# Reshaping a nanobody against PilZ

The target was the pilus assembly protein PilZ from Halomonadaceae. The starting design, a 121-residue nanobody (VHH), had no position on PilZ that could be modelled with confidence. Every structure and binding effect described here is a computational prediction, not a measurement.

Target sequence: MTGDSMRDTSEKRDFIRMHVDTVIELFEDGSDQRMEGRCVDLSATGMAVEMERELAEGQRVHTSLPSNNPDFPPFETVSSVLRSEPIEGGRWRVGLRIEEVKR

Starting nanobody: QVQLVESGGGLVQAGGSLRLSCAASGFTGRILAMHWYRQAPGKEREWVAAILVILGSTHYADSVKGRFTISRDNAKNTVYLQMNSLKPEDTAVYYCNVLLVTSRGLLEDYWGQGTQVTVSS

Computed backbone of the complex, before any changes:
Amino acid sequence: MTGDSMRDTSEKRDFIRMHVDTVIELFEDGSDQRMEGRCVDLSATGMAVEMERELAEGQRVHTSLPSNNPDFPPFETVSSVLRSEPIEGGRWRVGLRIEEVKR
Amino acid sequence: QVQLVESGGGLVQAGGSLRLSCAASGFTGRILAMHWYRQAPGKEREWVAAILVILGSTHYADSVKGRFTISRDNAKNTVYLQMNSLKPEDTAVYYCNVLLVTSRGLLEDYWGQGTQVTVSS
């Protein structure tokens, strides 16, 4: 029994998410135009962002969660778009897979 | 390697209080968030509370809001869960989880071994 005979909890990590509600900045790779969204869900592997437009599946995006703590730099990632789903008010819920944390 | 050691669990009567601690050691990098999760027998692990270090904010599951308080040691690397007004449904193994950014820029999380909390009516 070489693997963990108990079910691997890492396979369920996406079900255990931290619910947050904070401002996040984004821009698409190759663009200087910044966008603003609201990060509503954050985990080790991804985040969900509510914003005013959809992003194309597979698009690389840069994200920045600003810091309110002077001892810590902003949390910045390079991520890829998993999906964009419409929500109320003409807004979109964009699911991101975190590819890299900058710095 | 990275070690997370929970403590402070035990048996307590309904309406009572417990304070859990989680001490993290053996890592390099920056702690982004510290969490508490719990798992009752035969049930899926559920998120309880988090402190998001970069924002200085705390977050709670609805089932524990107003009763539980998460806090962090100013010297860092230790997180606490103050549990007040405990109910039998709070009975579970409580796990600490630390989300950190490594010196190579990778996002990794680590789990402790858990500490049992049992609330009798």
């Amino acid at each position: 029994m070489t693997g963990d005979s108990m079910r691997d909890t890492s396979e369920k990590r996406d079900f255990i998410r931290m619910h947050v509600d904070t401002v996040i900045e984004l821009f698409e790779d190759g663009s200087d135009q910044r966008m603003e969204g609201r990060c509503v869900d954050l985990s080790a592997t991804g985040m969900a962002v509510e914003m005013e437009r959809e992003l194309a599946e597979g698009q690389r995006v840069h994200t920045s969660l600003p810091s309110n703590n002077p001892d810590f730099p902003p949390f910045e990632t390079v991520s890829s778009v998993l999906r964009s789903e419409p929500i109320e008010g003409g807004r979109w819920r964009v699911g991101l897979r975190i590819e890299e944390v900058k710095r | 390697q990275v070690q997370l050691v929970e403590s402070g669990g035990g048996l307590v009567q309904a309406g009572g209080s417990l304070r859990l601690s989680c001490a993290a050691s053996g890592f390099t990098g920056r702690i982004l968030a510290m969490h508490w999760y719990r798992q009752a027998p035969g049930k899926e692990r559920e998120w309880v509370a988090a402190i998001l270090v970069i924002l200085g904010s705390t977050h709670y599951a609805d089932s524990v809001k107003g009763r539980f308080t998460i806090s962090r040691d100013n010297a860092k690397n230790t997180v606490y869960l103050q549990m007040n007004s405990l109910k039998p449904e709070d009975t579970a193994v409580y796990y600490c989880n630390v989300l950190l950014v490594t010196s190579r820029g990778l996002l990794e999380d680590y789990w402790g071994q858990g500490t049992q909390v049992t609330v009798s009516s």

Residues are numbered sequentially along each chain, not by an antibody scheme. Swaps were always made in the nanobody, and "the parent sequence" means the best design up to that point.

## 1. Arg30Lys and Leu55Tyr

In prediction, the variant with Arg30Lys in CDR1 and Leu55Tyr in CDR2 behaved as a compromised binder. The first swap kept a positive charge and the second introduced an aromatic ring. Neither design had a reliable placement, so contacts could not explain the decline. The parent sequence stayed.

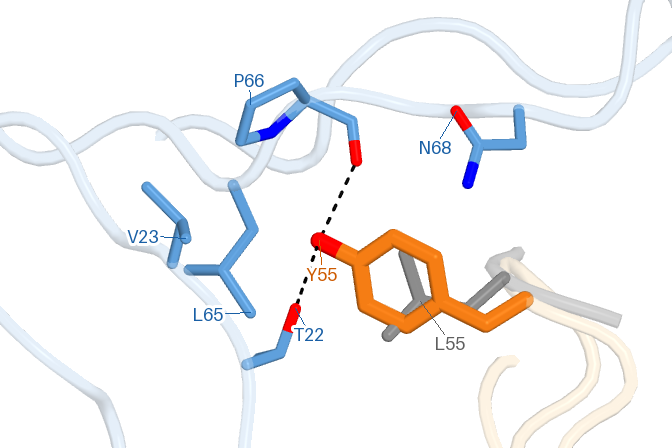
Leu55Tyr with target Thr22, Leu65 and Asn68, the old side chain in gray, the new in orange and target residues in blue. Here and below, any dashes link polar atoms that lie close in one sampled model; a bond that most other predictions lack is treated as absent in the text.

## 2. Leu32Ala, Leu107Ile and Asp109Gly

Leu32Ala in CDR1, with Leu107Ile and Asp109Gly in CDR3, seemed to hurt predicted binding. The set removed hydrophobic bulk and a negative charge, but with the pose still unresolved, no particular loss could be blamed. It was dropped.

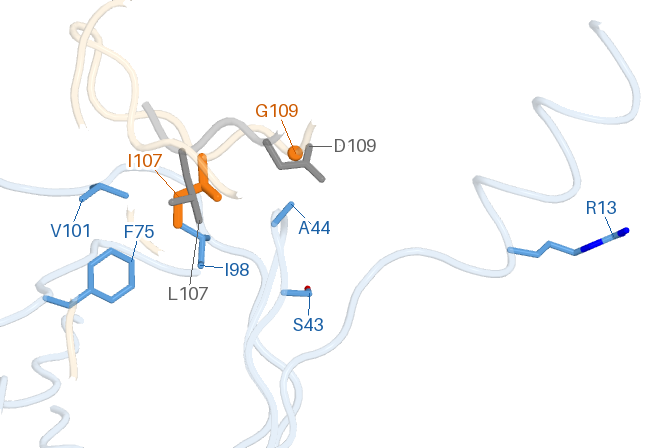
Leu107Ile and Asp109Gly with target Arg13, Ala44 and Val101.

## 3. Leu99Ala

The CDR3 variant Leu99Ala probably bound less strongly, according to the modelling. Trimming leucine to a methyl group removes greasy surface, though there were no dependable contacts to show why that mattered. Leu99 was retained.

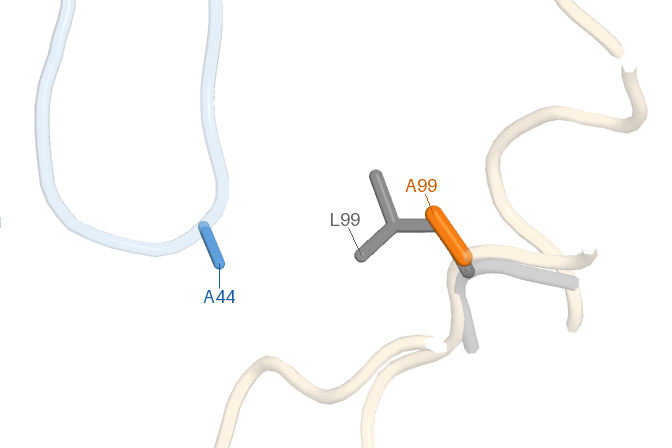
Leu99Ala with target Ala44.

## 4. Arg30Tyr, Val53Trp and Gly56Leu

Given Arg30Tyr in CDR1 and Val53Trp and Gly56Leu in CDR2, the variant was expected to surpass the parent sequence in binding. A defined pose emerged. Tyr30 and Trp53 both rested against Phe72 in a target loop, Trp53 made a backbone hydrogen bond to target Asn69, and Leu56 lay against target Asn68 and Asn69.

Aromatic rings are natural partners for phenylalanine and plausibly helped anchor the nanobody, although no swap was tested alone. All three were carried forward.

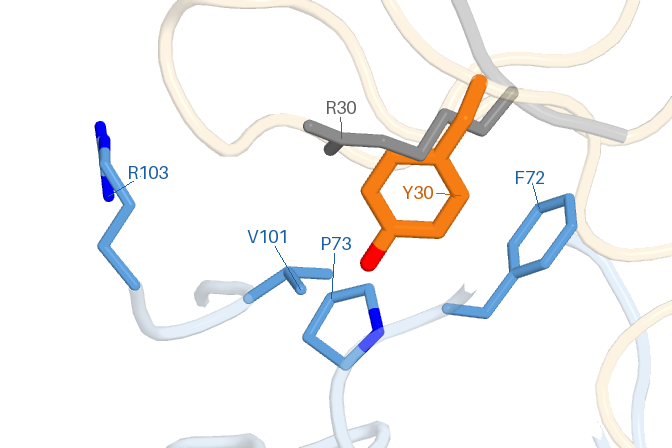
Arg30Tyr with target Phe72, Pro73 and Arg103.

## 5. Ile31Phe

What Ile31Phe in CDR1 did, basically, was leave predicted binding about as it was. Isoleucine had only grazed target Phe72, and phenylalanine did the same, suggesting that this position lay too far out to use a ring. The parent sequence kept Ile31.

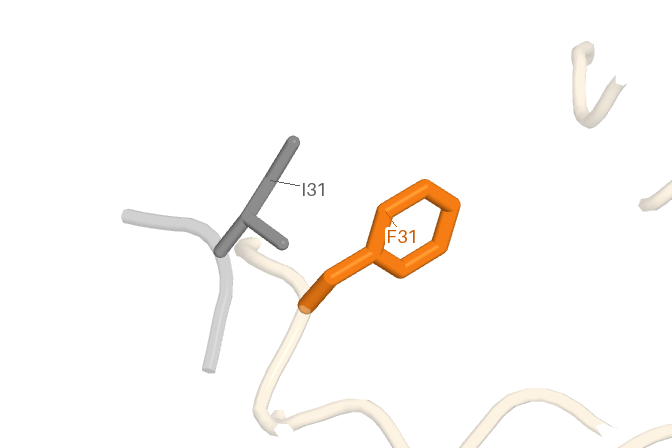
Ile31Phe, with no target residue close enough to be drawn.

## 6. Leu32Asn, Leu52Asn and Leu56Lys

Given Leu32Asn in CDR1 and Leu52Asn and Leu56Lys in CDR2, computed binding dropped sharply, and the pose became uncertain again. Leu32 had touched target Phe75, Leu52 target Met18 and Val20, and Leu56 target Asn68 and Asn69. Making all three polar at once probably removed too much hydrophobic contact, which need not mean that each swap was harmful. The variant was discarded.

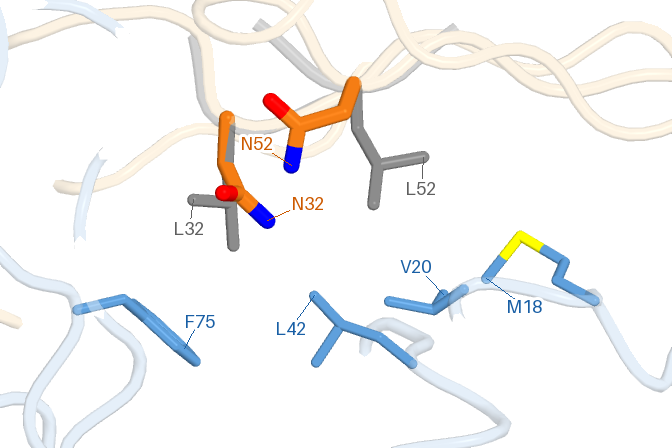
Leu32Asn and Leu52Asn laid onto the parent's pose, with target Met18, Val20, Leu42 and Phe75.

## 7. Leu32Phe, Ala33Ser and Asp109Glu

The variant combining Leu32Phe and Ala33Ser in CDR1 with Asp109Glu in CDR3 was modelled as a greatly improved binder. Where Leu32 had reached only target Phe75, Phe32 also covered Leu42, Ser43 and Ala44, a largely nonpolar patch suited to a broad ring. Ser33 brushed target Met18, whereas alanine had made no lasting contact.

Asp109 had lain against target Ala44. The longer Glu109 formed a salt bridge with target Arg13 and a backbone hydrogen bond with target Asp8, despite their like charges. The pose shifted, trading some hydrophobic contacts for others and adding hydrogen bonds from framework Tyr37 to target Arg13 and from nanobody Ile54 to target Ser67. This became the parent sequence.

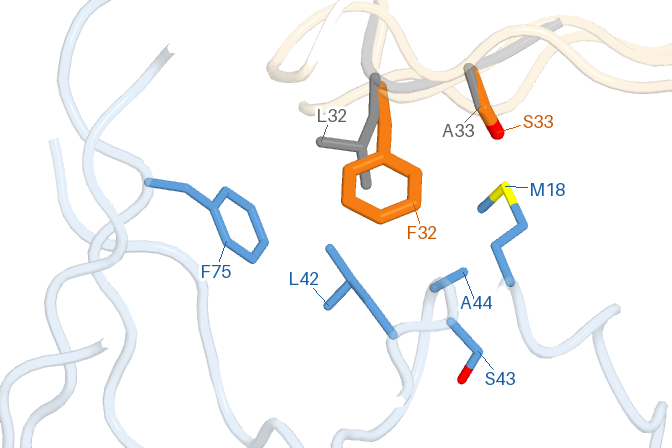
Leu32Phe and Ala33Ser with target Met18, Leu42, Ala44 and Phe75, the old binder laid onto the new pose.

## 8. Phe32Asp, Leu52Pro and Leu55Val

Phe32Asp in CDR1, with Leu52Pro and Leu55Val in CDR2, appeared to hurt predicted binding badly. No trustworthy pose remained. Aspartate put a charge where the ring had covered nonpolar surface. Proline constrained the backbone where Leu52 had met target Met18 and Leu42, and valine shortened a side chain that had reached target Val20, Thr22 and Leu65. Any of these could have contributed, and none was kept.

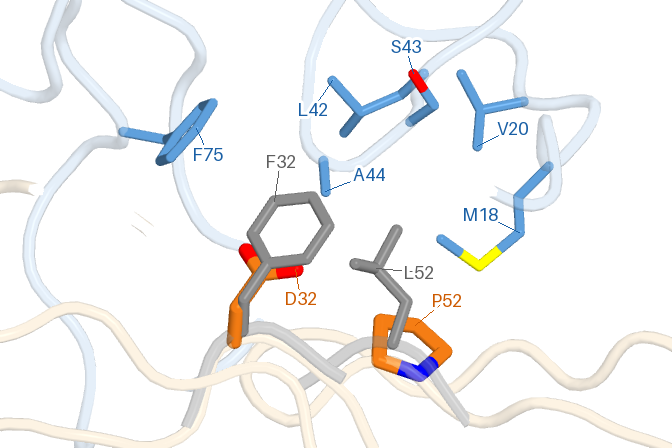
Phe32Asp and Leu52Pro laid onto the parent's pose, with target Met18, Leu42 and Phe75.

## 9. Leu52Trp, Leu99Ser and Tyr110Phe

With Leu52Trp in CDR2 and Leu99Ser and Tyr110Phe in CDR3, the modelled variant probably bound far less strongly. Its placement could no longer be resolved. Tryptophan may have crowded target Met18 and Leu42, while serine gave up the leucine surface that had met target Phe15. Tyr110, previously against target Arg7, lost its hydroxyl. The parent sequence stood.

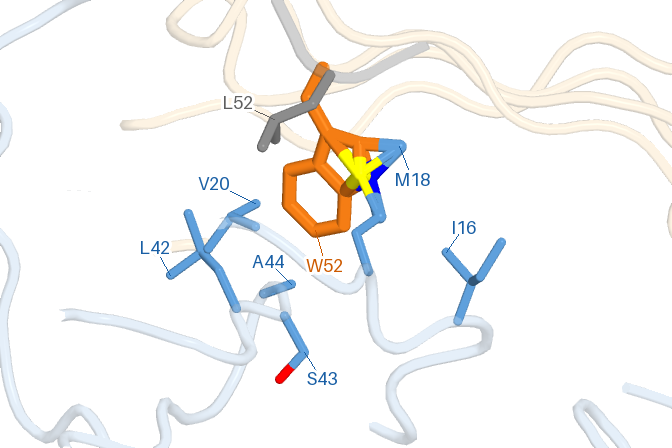
Leu52Trp with target Met18, Val20 and Leu42.

## 10. Ile31Trp, Ile54Ser and His59Phe

Given Ile31Trp in CDR1 and Ile54Ser and His59Phe in CDR2, the variant was expected to fall far short of the parent sequence. It had no convincing pose. Ile31 had been peripheral and His59 had touched target Met18, but Ile54 had nestled against target Ser67 and Phe75 while its backbone bonded to Ser67, Asn68 and Asn69. Serine can make those backbone bonds too, so lost side-chain support was one possible cause. The set was rejected.

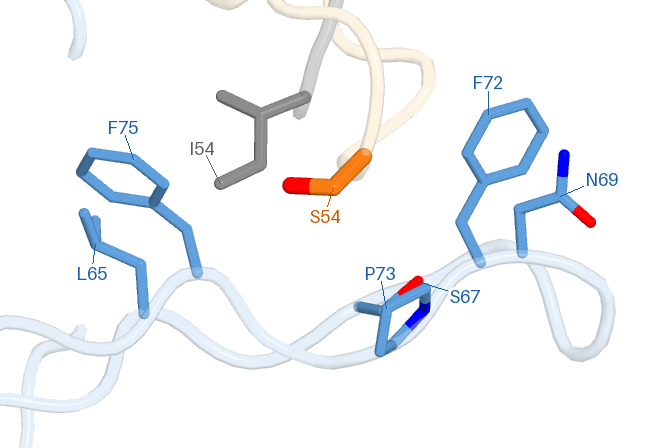
Ile54Ser with target Ser67, Asn69, Phe72 and Phe75.

## 11. Phe32Leu

What the CDR1 reversion Phe32Leu did was greatly reduce predicted binding. Leucine kept target Phe75 but lost Leu42, Ser43 and Ala44. The pose shifted, and the hydrogen bonds from nanobody Tyr37 to target Arg13 and from nanobody Ile54 to target Ser67 disappeared.

This single swap isolated the value of Phe32. Hydrophobicity alone was not enough, and the ring's breadth apparently helped seat the rest of the interface. Phe32 stayed.

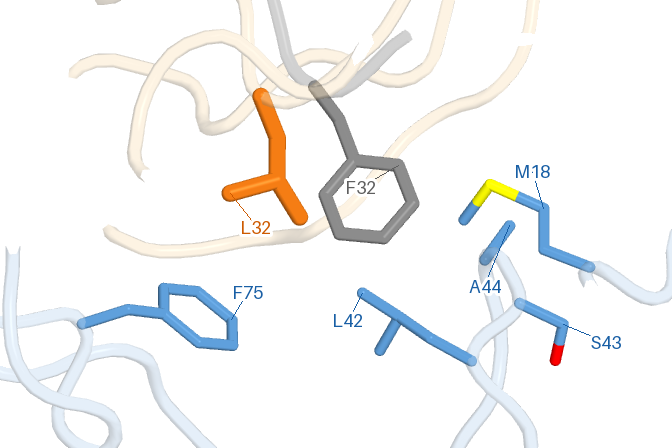
Phe32Leu with target Leu42, Ser43, Ala44 and Phe75.

## 12. Phe32Met, Glu109Ile and Tyr110Glu

With Phe32Met in CDR1 and Glu109Ile and Tyr110Glu in CDR3, computed binding fell steeply. In a shifted pose, methionine, like leucine, reached only target Phe75. Ile109 lay against target Ala44 and had no charge to offer target Arg13, while Glu110 lost tyrosine's contact with target Arg7. Losing both ring and salt bridge was a likely explanation, and the parent sequence was unchanged.

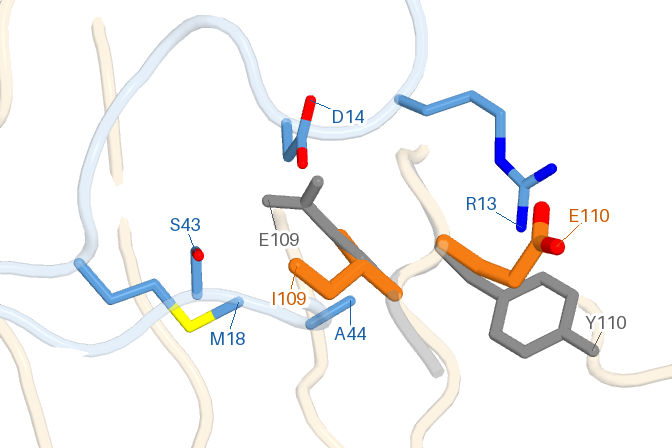
Glu109Ile and Tyr110Glu with target Arg13, Asp14 and Ala44, the old binder laid onto the new pose.

## 13. Tyr30Val, His59Trp and Glu109Lys

The variant carrying Tyr30Val in CDR1, His59Trp in CDR2 and Glu109Lys in CDR3 behaved as a severely compromised binder in prediction. Val30 still touched target Phe72. Trp59 kept target Met18, added Val20 and hydrogen-bonded to the backbone of His19.

Lys109, however, merely skimmed target Phe15, and both the salt bridge and nanobody Tyr37's hydrogen bond to target Arg13 were gone. Reversing the charge beside an arginine may have outweighed the added contacts. The swaps were dropped.

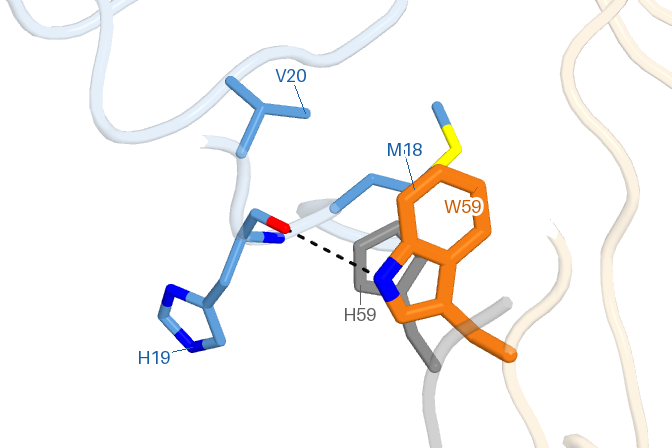
His59Trp with target Met18, His19 and Val20.

## 14. Leu55Gly and Glu109Asp

Leu55Gly in CDR2 and Glu109Asp in CDR3 seemed to do great harm to predicted binding. The nanobody no longer settled into a clear pose. Glycine removed the side chain that had met target Val20, Thr22 and Leu65 and probably loosened the loop. Aspartate kept the charge facing target Arg13 but shortened its reach. Their effects could not be separated, and neither was kept.

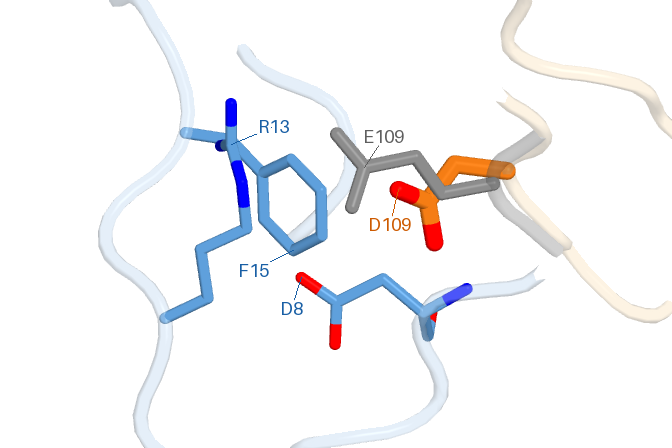
Glu109Asp laid onto the parent's pose, with target Asp8, Arg13 and Phe15.

## 15. Gly105Arg

The CDR3 variant Gly105Arg probably bound more strongly, by the modelling. Glycine had offered only a backbone hydrogen bond to Val101 on a target strand. Arginine preserved it and formed a salt bridge with the neighbouring target Glu100. That charge pairing plausibly explained the gain, even though nanobody Phe32 lost touch with target Ala44. Arg105 entered the parent sequence.

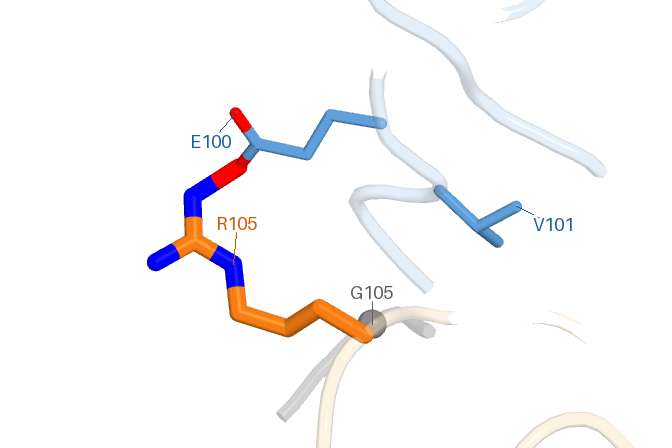
Gly105Arg with target Glu100 and Val101.

## 16. Leu52Asn and Leu107Ala

Given Leu52Asn in CDR2 and Leu107Ala in CDR3, the variant was expected to outperform the parent sequence. Asn52 kept target Met18 but released Leu42, and position 107 moved from target Ala44 to Phe15. As the pose shifted, nanobody Phe32 gained target Met18 and regained Ala44, and nanobody His35 met target Ile16. Arg105 lost its salt bridge, though nanobody Arg104 paired with target Glu100 in this pose.

Smaller side chains may have let the surfaces fit more snugly. Leu52Asn had also been part of variant 6, a reminder that a swap's company matters. Both swaps were carried forward.

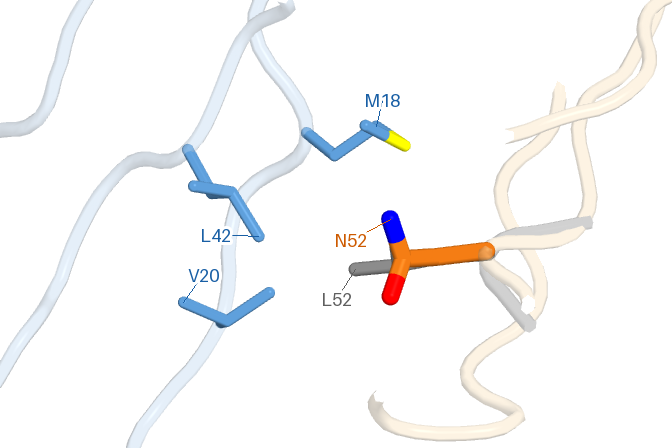
Leu52Asn with target Met18, Val20 and Leu42.

## 17. Tyr30Lys, His59Thr and Asn97Ile

What Tyr30Lys in CDR1, His59Thr in CDR2 and Asn97Ile in CDR3 did together was reduce predicted binding drastically. Lys30 kept a hydrogen bond to the backbone of target Arg103 but lost tyrosine's packing against that residue and Phe72. Thr59 only grazed target Met18, and Ile97 lost asparagine's faint contact with target Arg13. Nanobody Tyr37's bond to that arginine also vanished. The damage was plausibly cumulative, and the parent sequence stood.

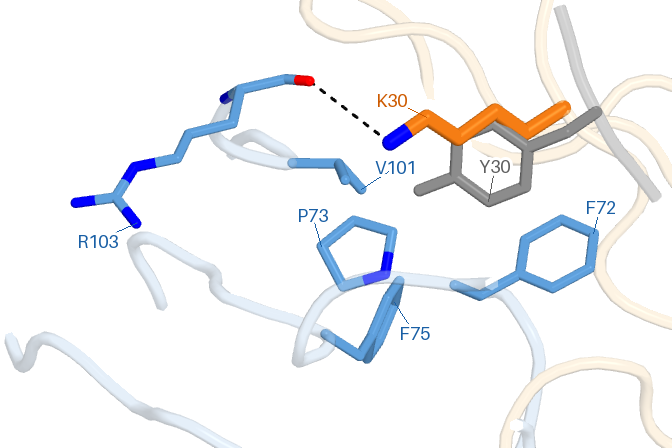
Tyr30Lys with target Phe72, Val101 and Arg103.

## 18. Arg104Tyr, Ala107Leu and Glu109Asp

Given the CDR3 swaps Arg104Tyr, Ala107Leu and Glu109Asp, computed binding dropped. Arg104 had formed a salt bridge with target Glu100 and hydrogen bonds to the backbone of target Val101 and Lys102, whereas tyrosine made no persistent contact. Nanobody Arg105 took over the salt bridge, perhaps softening the loss.

Leu107 left target Phe15 for Ala44 and Val101, while nanobody Phe32 and Leu106 lost Ala44, suggesting competition for space. Asp109 still paired with target Arg13, so the shorter acid could make that bridge. The variant was not kept.

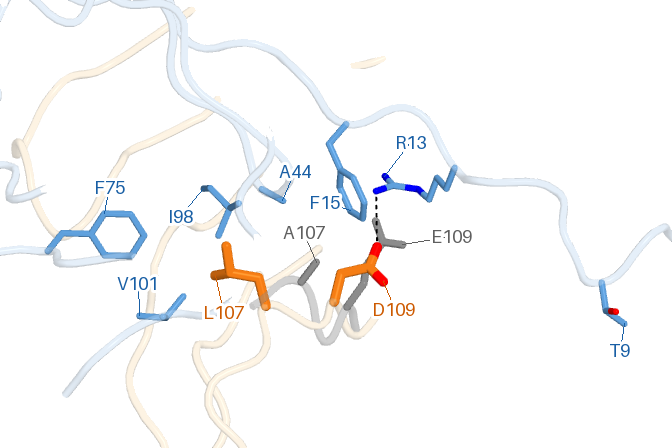
Glu109Asp and Ala107Leu with target Arg13, Phe15, Ala44 and Val101.

## The resulting design

Variant 16 was the best overall, with a confidently modelled interface and far better predicted binding than the start. It carried Arg30Tyr, Leu32Phe, Ala33Ser, Leu52Asn, Val53Trp, Gly56Leu, Gly105Arg, Leu107Ala and Asp109Glu.

Final nanobody: QVQLVESGGGLVQAGGSLRLSCAASGFTGYIFSMHWYRQAPGKEREWVAAINWILLSTHYADSVKGRFTISRDNAKNTVYLQMNSLKPEDTAVYYCNVLLVTSRRLAEEYWGQGTQVTVSS

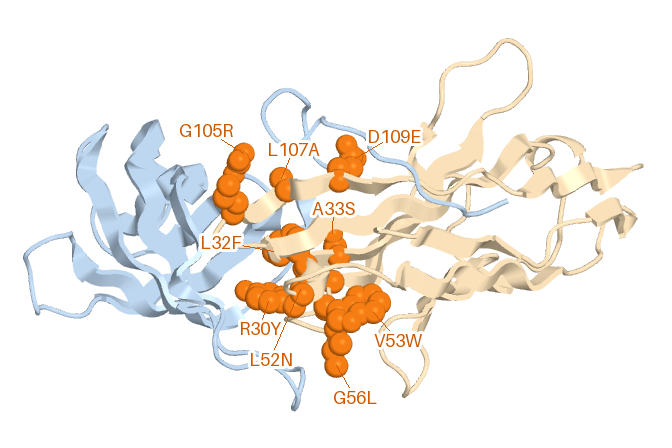
The whole final complex, with the target in pale blue, the binder in pale orange and side chains that differ from the start as orange spheres.

## What PilZ asks of a binder

The predictions most clearly favored phenylalanine at nanobody position 32, spanning target Met18, Leu42, Ser43, Ala44 and Phe75. They also favored aromatics at positions 30 and 53 against target Phe72, and aliphatic side chains at 54 to 56, where CDR2 followed the target's Ser67 to Asn69 loop. Leu99 supplied hydrophobic contact with target Phe15. Most of this support came from grouped swaps and was therefore less certain.

Around that core, the predictions favored complementary charges: glutamate at 109, joined by Tyr37, for target Arg13, and arginines at 104 and 105 near target Glu100. The modestly sized Asn52 and Ala107 did well as a pair, while a ring at 31 added nothing.

The changes to avoid, by these predictions, were replacing the ring at 32, stripping the side chains at 54 or 55, removing or reversing the charge at 109, and making several hydrophobic contact residues polar at once.